The binder covers a largely helical face of an ArsR family transcriptional regulator from Gryllotalpicola reticulitermitis, where leucines, isoleucines and phenylalanines form a hydrophobic patch with charged residues around its rim. It is a 68-residue minibinder that meets this surface through its first two helices and the loop preceding them.

Target sequence: MTVTEQSDVVPEAVGRFKDAISADSRLLVLLRLLRQPQTFPQLVAALDVSPAGCRQALDALEKAGYITPDAPGSGLRKRPNTVFCVVRGAIAADLGELVRAFAS

Starting binder: SEPFTEEEEKEILNSAEEGAIQIVKAKISKKKIRFQLKIAKIMLEMFEKPKHRERVKKLIKLFEEKLQ

In silico complex, binder last:
Amino acid sequence: MTVTEQSDVVPEAVGRFKDAISADSRLLVLLRLLRQPQTFPQLVAALDVSPAGCRQALDALEKAGYITPDAPGSGLRKRPNTVFCVVRGAIAADLGELVRAFAS
Amino acid sequence: SEPFTEEEEKEILNSAEEGAIQIVKAKISKKKIRFQLKIAKIMLEMFEKPKHRERVKKLIKLFEEKLQ
């Protein structure tokens, strides 16, 4: 079975954004990290998201390349003090592609 | 690490506003408008130029009104 509706040639940037922010909790985590780097406990304390929802959001955002932990080679749950930062260049590139695709 | 340059903000914003005109004219699905609203909220957090940020806020308001 294949998914063939919606124009099969979707720019990869569109897919990455959709996957990264498909749930409202994922958008909330991204928006918070765009304002300032945060640890996992800080995100849970600052946002109305469950710890499980926050973990899923961080996993999805890192898979898209939009955030990174400050510890090299670490998983998302290395330590409570791991700080997550946005990768602004990756977000900017995909944002530009998304916006231009809709305008053309 | 660096935010968009002012020129990049202007280019992206012009494109987003052109897309918004198409959404108004073509009666695009609410699912697509919700996605565009998410994009606009991200733009607002990434843009630095105050005049560009105000234009993004207008886009957000437009999309929110279309979802009512």

Every structure and outcome here is computed, so binding means a model's assessment of the interface and nothing has been measured. Each variant is compared with the parent, the best design up to that point, and mutations are always in the binder.

I42V shortens a helix 2 side chain that sits among the target's Phe17, Ile21, Leu27 and Leu30. The model says it strengthens the interface, and the variant becomes the parent. Val42 keeps only the Phe17 contact, but elsewhere the binder's Phe35 reaches Phe17, its Lys38 forms a salt bridge with Asp24, and its Met46 meets Arg88. Losing one carbon may let the helix seat more comfortably.

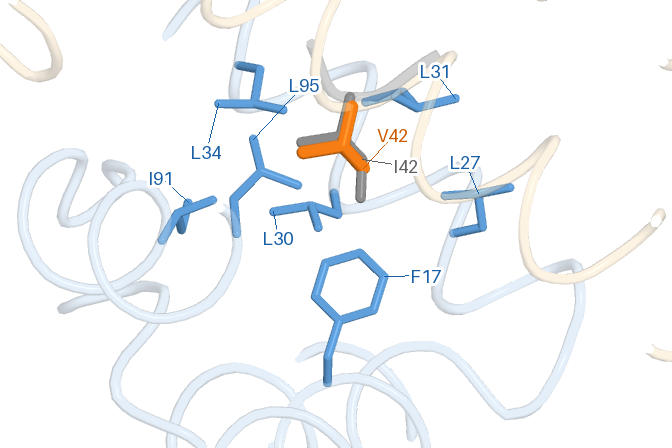
I42V beside the target's Phe17, Leu27 and Leu30, with the old side chain gray, the new one orange and target residues blue. Each close-up shows one of several predicted models, with close polar atoms joined by dashes; a bond that most other predictions lack is treated as absent in the text.

E2P replaces a glutamate in the N-terminal loop that has no lasting contact with the target. With this mutation, binding is likely to be comparable, and the parent stays. Pro2 makes no contact either. The binder's Lys38 loses its salt bridge to Asp24 and its Met46 loses Leu34, apparently at little cost.

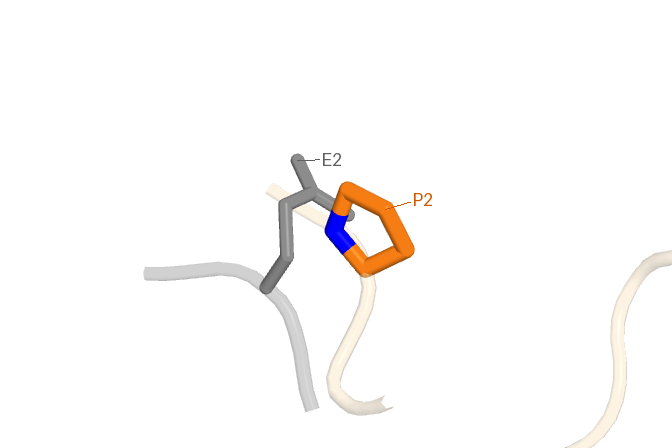
E2P, with no target residue near enough to draw.

E45D shortens the helix 2 glutamate that lies against the target's Leu34 and Arg35 and forms a salt bridge with the arginine. The change is predicted to hurt binding badly and is dropped. Asp45 touches the target's Leu31 and Leu34 but no longer Arg35. The charge is the same, so the missing reach is the likely cause, perhaps compounded by aspartate's poorer fit to a helix.

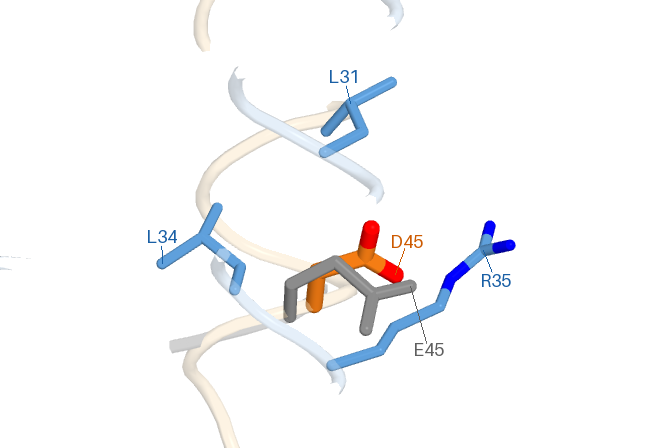
E45D with the target's Leu31, Leu34 and Arg35.

V42H puts a polar ring in place of the valine touching the target's Phe17. Predicted binding falls steeply, and valine stays. The model cannot place this variant with confidence, so there are no new contacts to read. Histidine is plausibly too bulky and too polar for such a hydrophobic spot.

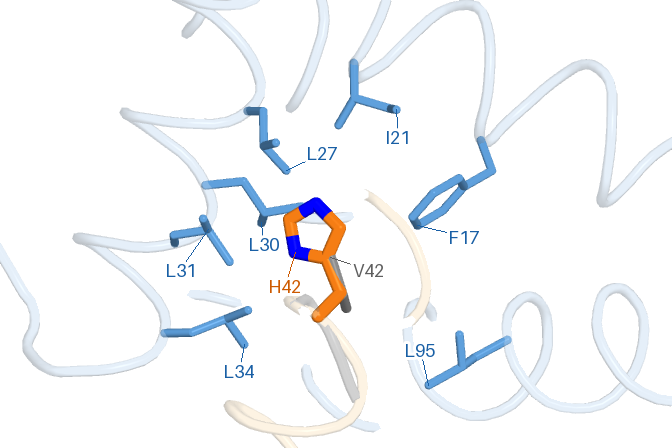
V42H laid onto the parent's pose, among the target's Phe17, Ile21, Leu27 and Leu30.

The binder's loop residue Pro3 rests against the target's Arg88. Consider P3V, which in the model leaves binding about where it was and is not kept. Val3 makes the same contact, suggesting that a small nonpolar side chain serves here with or without proline's rigidity.

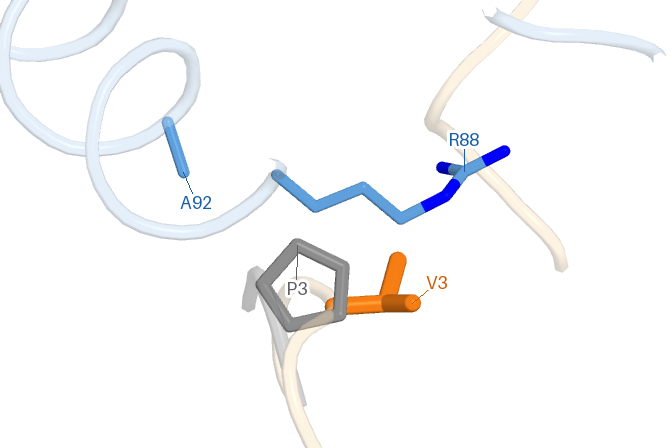
P3V near the target's Arg88 and Ala92.

V42A trims the valine against the target's Phe17 to a methyl group. The model says this greatly weakens the interface, so the parent stands. Ala42 only grazes the target's Phe17, Leu31 and Leu95, and the binder's Ser15 slips off Val99. Alanine probably leaves the hydrophobic pocket underfilled: the gain from isoleucine to valine does not mean that smaller is always better.

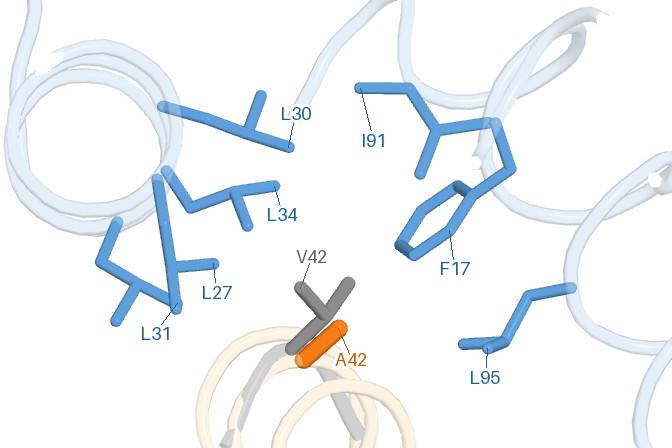
V42A among the target's Phe17, Leu31 and Leu95.

E45K reverses the charge of the residue that touches the target's Leu34 and pairs with its Arg35. If it is made, binding is likely to be far poorer, so glutamate is retained. Lys45 still reaches both residues, but now brings a positive charge close to the arginine. Aspartate offers the charge without the length and lysine the length without the charge, which suggests that this position needs both.

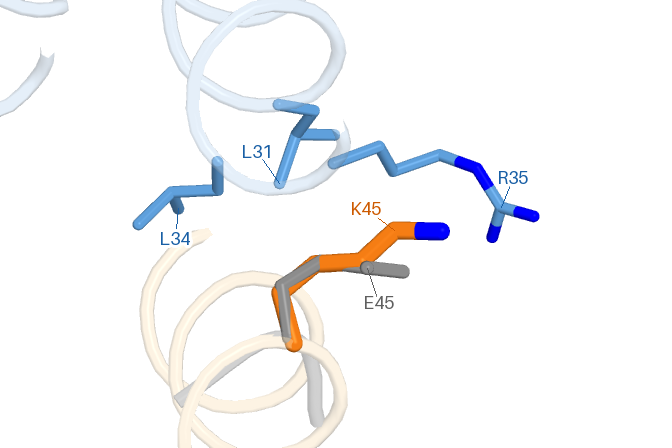
E45K facing the target's Leu34 and Arg35.

V42F sets an aromatic ring where valine contacts the target's Phe17. The change hurts predicted binding severely and is discarded. As with histidine, no reliable bound arrangement emerges. Since phenylalanine is nonpolar, bulk alone seems enough to spoil the fit, and the pocket appears to have a narrow size window centred on valine.

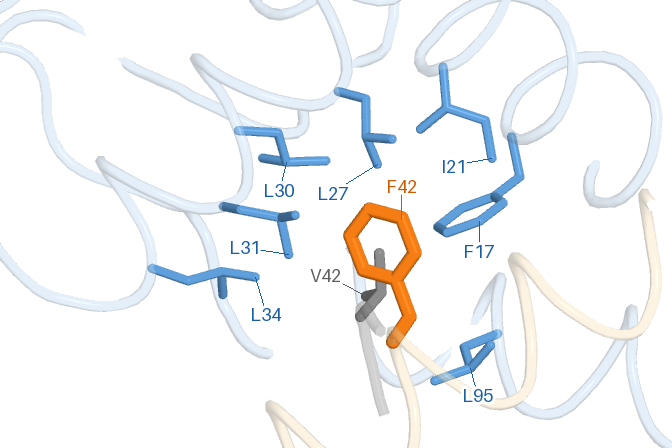
V42F surrounded by the target's Phe17, Ile21, Leu27, Leu30 and Leu31.

K38L replaces a helix 2 lysine that lies along the target's Ile21 and Leu27, hydrogen bonds to the Ile21 backbone and pairs with Asp24. Computed binding drops sharply, and lysine stays. Leu38 preserves both hydrophobic contacts but makes neither polar one, and the binder's Met46 loses Arg88. The lysine's amino group is probably what matters, especially its backbone hydrogen bond, since the Asp24 bridge disappears harmlessly in E2P.

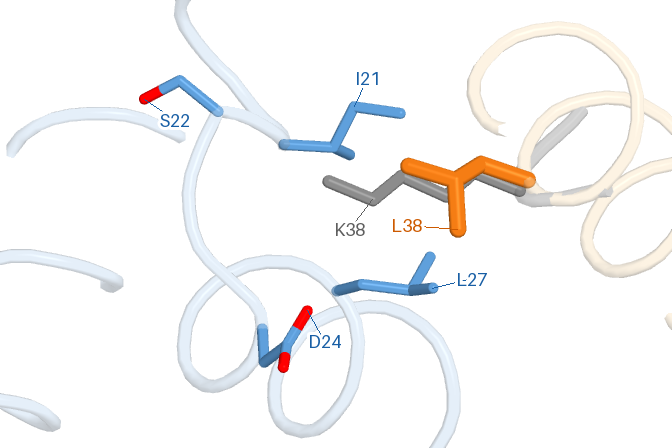
K38L next to the target's Ile21, Ser22, Asp24 and Leu27.

On the binder's helix 1, Ile12 lies over the target's Gly96 and Val99. Consider I12L, which is expected to improve binding and is carried forward. Leu12 touches the same two residues, and the binder's Lys38 even loses its Asp24 bridge, so the contacts do not explain the gain. Leucine may suit the helix better, or fit more snugly over the flat spot left by the glycine.

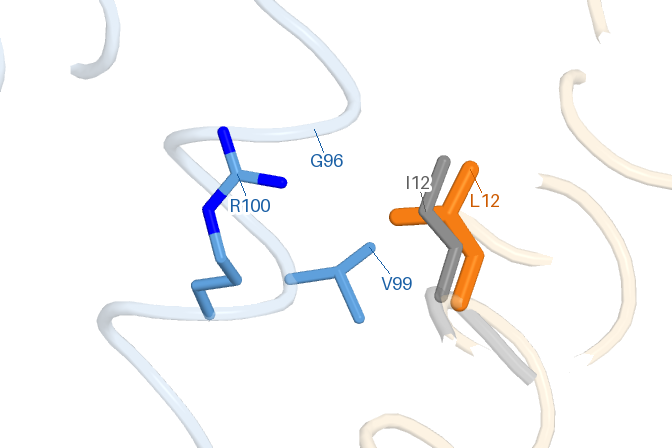
I12L over the target's Gly96, Val99 and Arg100.

S15I enlarges a helix 1 serine that only brushes the target's Val99 and Ala103. The model says it strengthens the interface, and it joins the parent. Ile15 rests against the target's Val99, Arg100 and Ala103, and the binder's Glu11 gains a salt bridge with Arg100. On helix 2, Ile39 picks up the target's Phe17 while Phe35 lets go of Phe17 and Ile21. The likely benefit comes from covering nonpolar surface that serine leaves open.

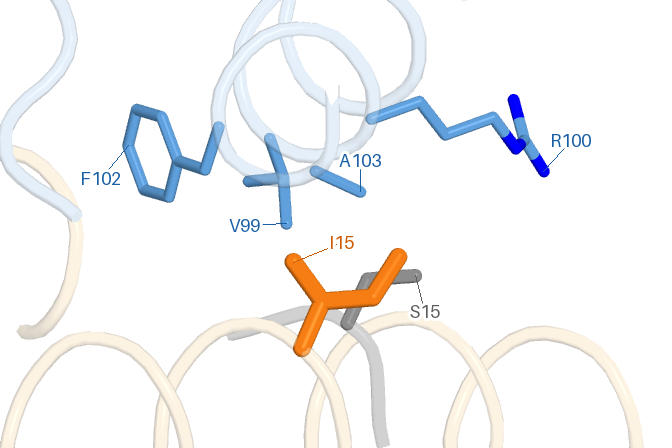
S15I against the target's Val99, Arg100, Phe102 and Ala103.

E2P comes up again on this newer parent, where Glu2 still has no steady partner on the target. With proline there, binding is likely to be much the same, and the mutation is not adopted. Pro2 again stays clear of the target, as expected of a position outside the interface.

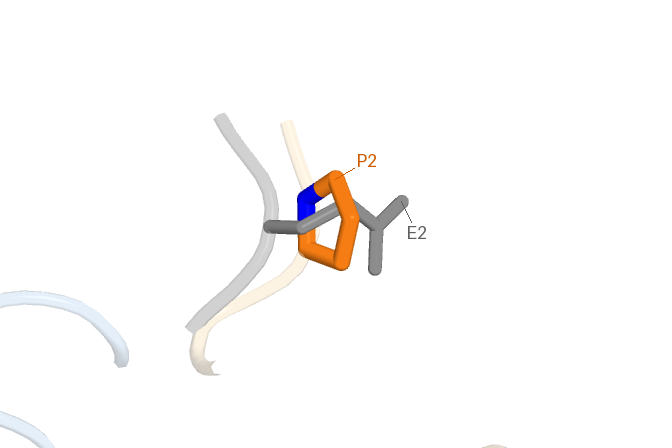
E2P on the newer parent, with no target residue close enough to show.

I15W puts the largest side chain where isoleucine meets the target's Val99, Arg100 and Ala103. The change is predicted to hurt binding, so isoleucine remains. Trp15 lies instead on the target's Leu98, Val99 and Phe102, while the binder's Glu11 loses its Arg100 bridge and its Leu12 loses Gly96 and Arg100. The ring seems to make its own contacts at the expense of its neighbours, perhaps by propping helix 1 away.

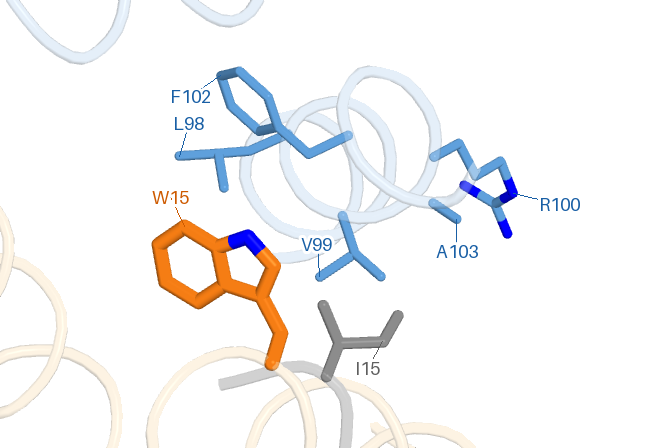
I15W with the target's Leu98, Val99, Arg100 and Phe102.

G19E adds a side chain to a helix 1 position that has no persistent target contact. Predicted binding rises, and this variant becomes the parent. Glu19 leans on the target's Phe102 without forming a salt bridge. The gain may come from its methylene groups covering the ring, from replacing a glycine that destabilizes the helix, or from both.

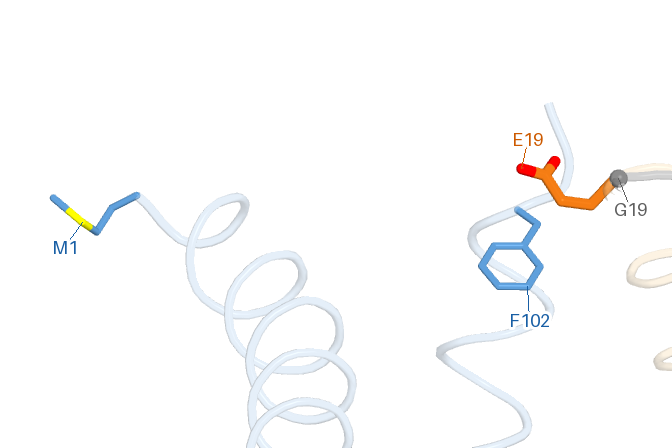
G19E near the target's Phe102 and Met1.

The binder's Leu12 by now touches the target's Gly96, Val99 and Arg100. Consider L12A, which in the model worsens binding greatly and is rejected. Ala12 reaches only Val99. The binder's Glu11 loses its Arg100 bridge and its Ile15 loses Arg100 and Phe102, although its Ile39 gains Phe102. Alanine favors helices too, so leucine's bulk is probably what holds this stretch in place.

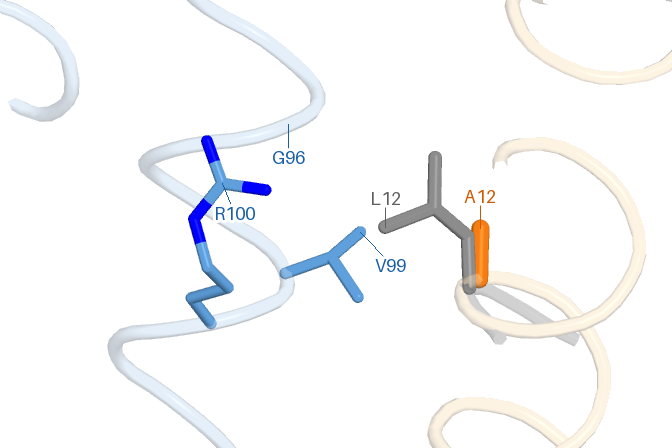
L12A opposite the target's Gly96, Val99 and Arg100.

F35R swaps a helix 2 phenylalanine, in contact with the target's Lys18 and Leu98, for a positively charged residue. The model says the interface holds about as well, and the parent is unchanged. The new arginine touches Lys18 despite their like charges. The binder's Ile39 trades Phe17 for Phe102, and its Ile15 loses Ala103. The position may be exposed enough for water to soften the repulsion.

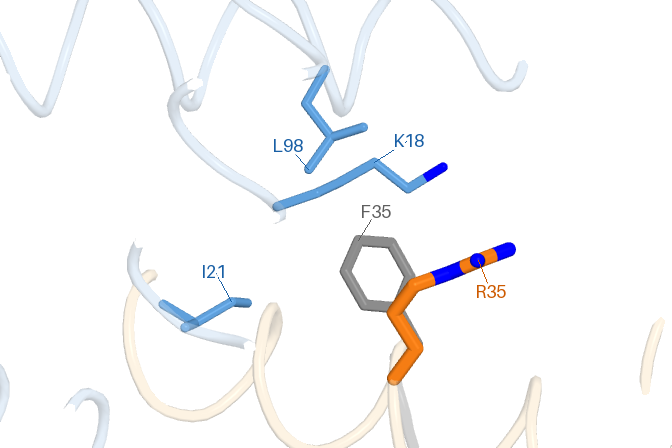
F35R beside the target's Lys18, Ile21 and Leu98.

E8A removes a helix 1 carboxylate that just skims the target's Arg100. If it is made, binding is likely to be comparable, and it is not taken up. Ala8 has no steady contact. Being near an opposite charge seems to count for little here, where the binder's Glu11 already supplies the salt bridge.

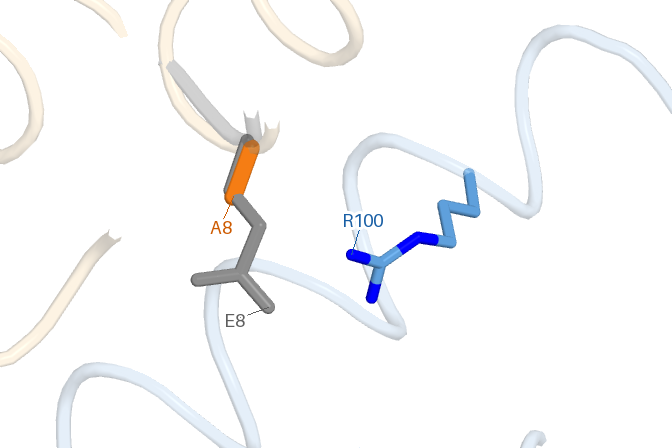
E8A near the target's Arg100.

F35G strips away the whole side chain lying against the target's Lys18 and Leu98. The change is neutral for predicted binding, so the parent keeps its phenylalanine. Gly35 makes no stable contact, and the binder's Ile39 again moves from Phe17 to Phe102. With arginine and glycine both tolerated, the ring probably contributes little, although it looks like part of the hydrophobic interface.

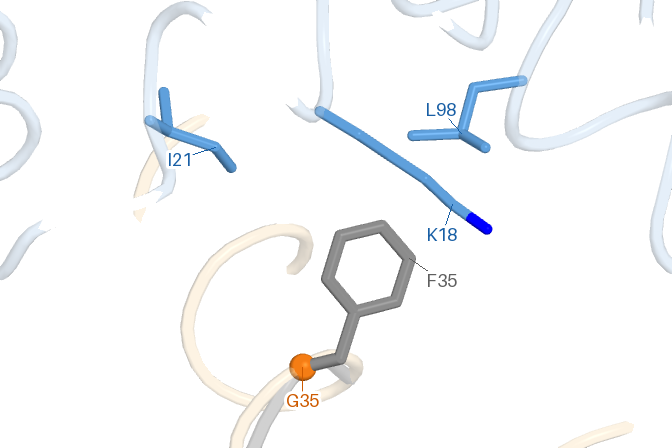
F35G across from the target's Lys18, Ile21 and Leu98.

Lys41, on the binder's helix 2, rests against the target's Leu31. Consider K41F, which is expected to leave binding essentially alone and is set aside. Phe41 touches the same leucine and nothing more. The lysine's aliphatic stem presumably already provides what this contact can offer.

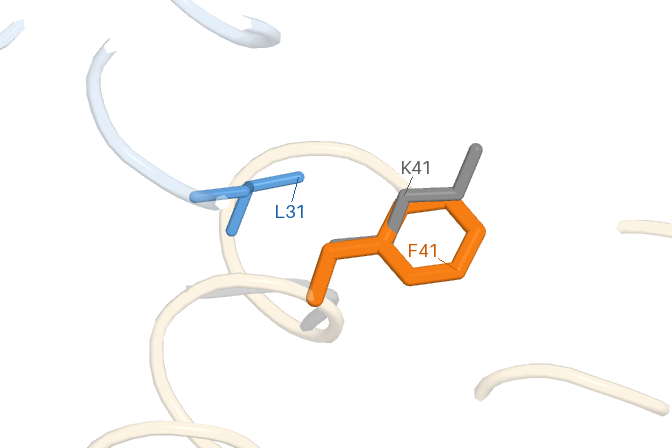
K41F against the target's Leu31.

The best design is therefore I42V+I12L+S15I+G19E. Its predicted binding is far better than that of the starting binder, and its interface is modelled with confidence.

Final binder: SEPFTEEEEKELLNIAEEEAIQIVKAKISKKKIRFQLKIAKVMLEMFEKPKHRERVKKLIKLFEEKLQ

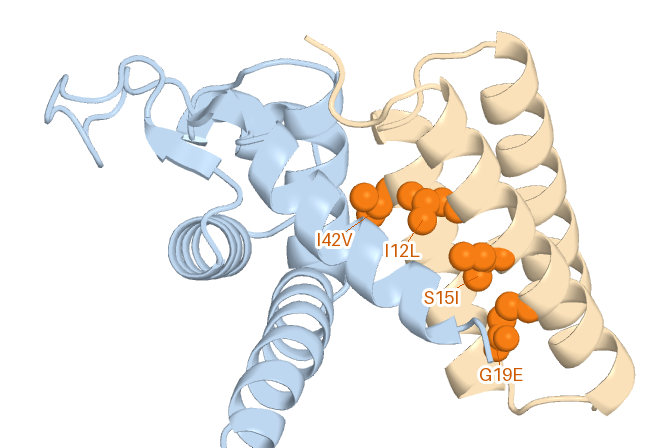
The final complex, with the target pale blue, the binder pale orange and the side chains that differ from the start shown as orange spheres.

Against this target, the predictions favor closely sized hydrophobic side chains flanked by well-placed charges. On binder helix 2, they favor valine at 42 against the target's Phe17, with isoleucine second best. They also favor lysine at 38, which in the final model hydrogen bonds to the target backbone at Ile21 and Ser22, and glutamate at 45, long enough to pair with the target's Arg35. On helix 1, they favor leucine at 12 and isoleucine at 15 to cover the target's surface from Gly96 to Ala103, and glutamate over glycine at 19, beside its Phe102.

The binder's Phe4, Glu11, Gln36, Ile39, Met43 and Met46 also make contacts, but are never mutated, so their importance is untested. Positions 2, 3, 8, 35 and 41 tolerate the substitutions tried. The changes to avoid, on these predictions, are rings at 42, tryptophan at 15, alanine at 12 or 42, a purely hydrophobic residue at 38, and a shorter or positively charged side chain at 45.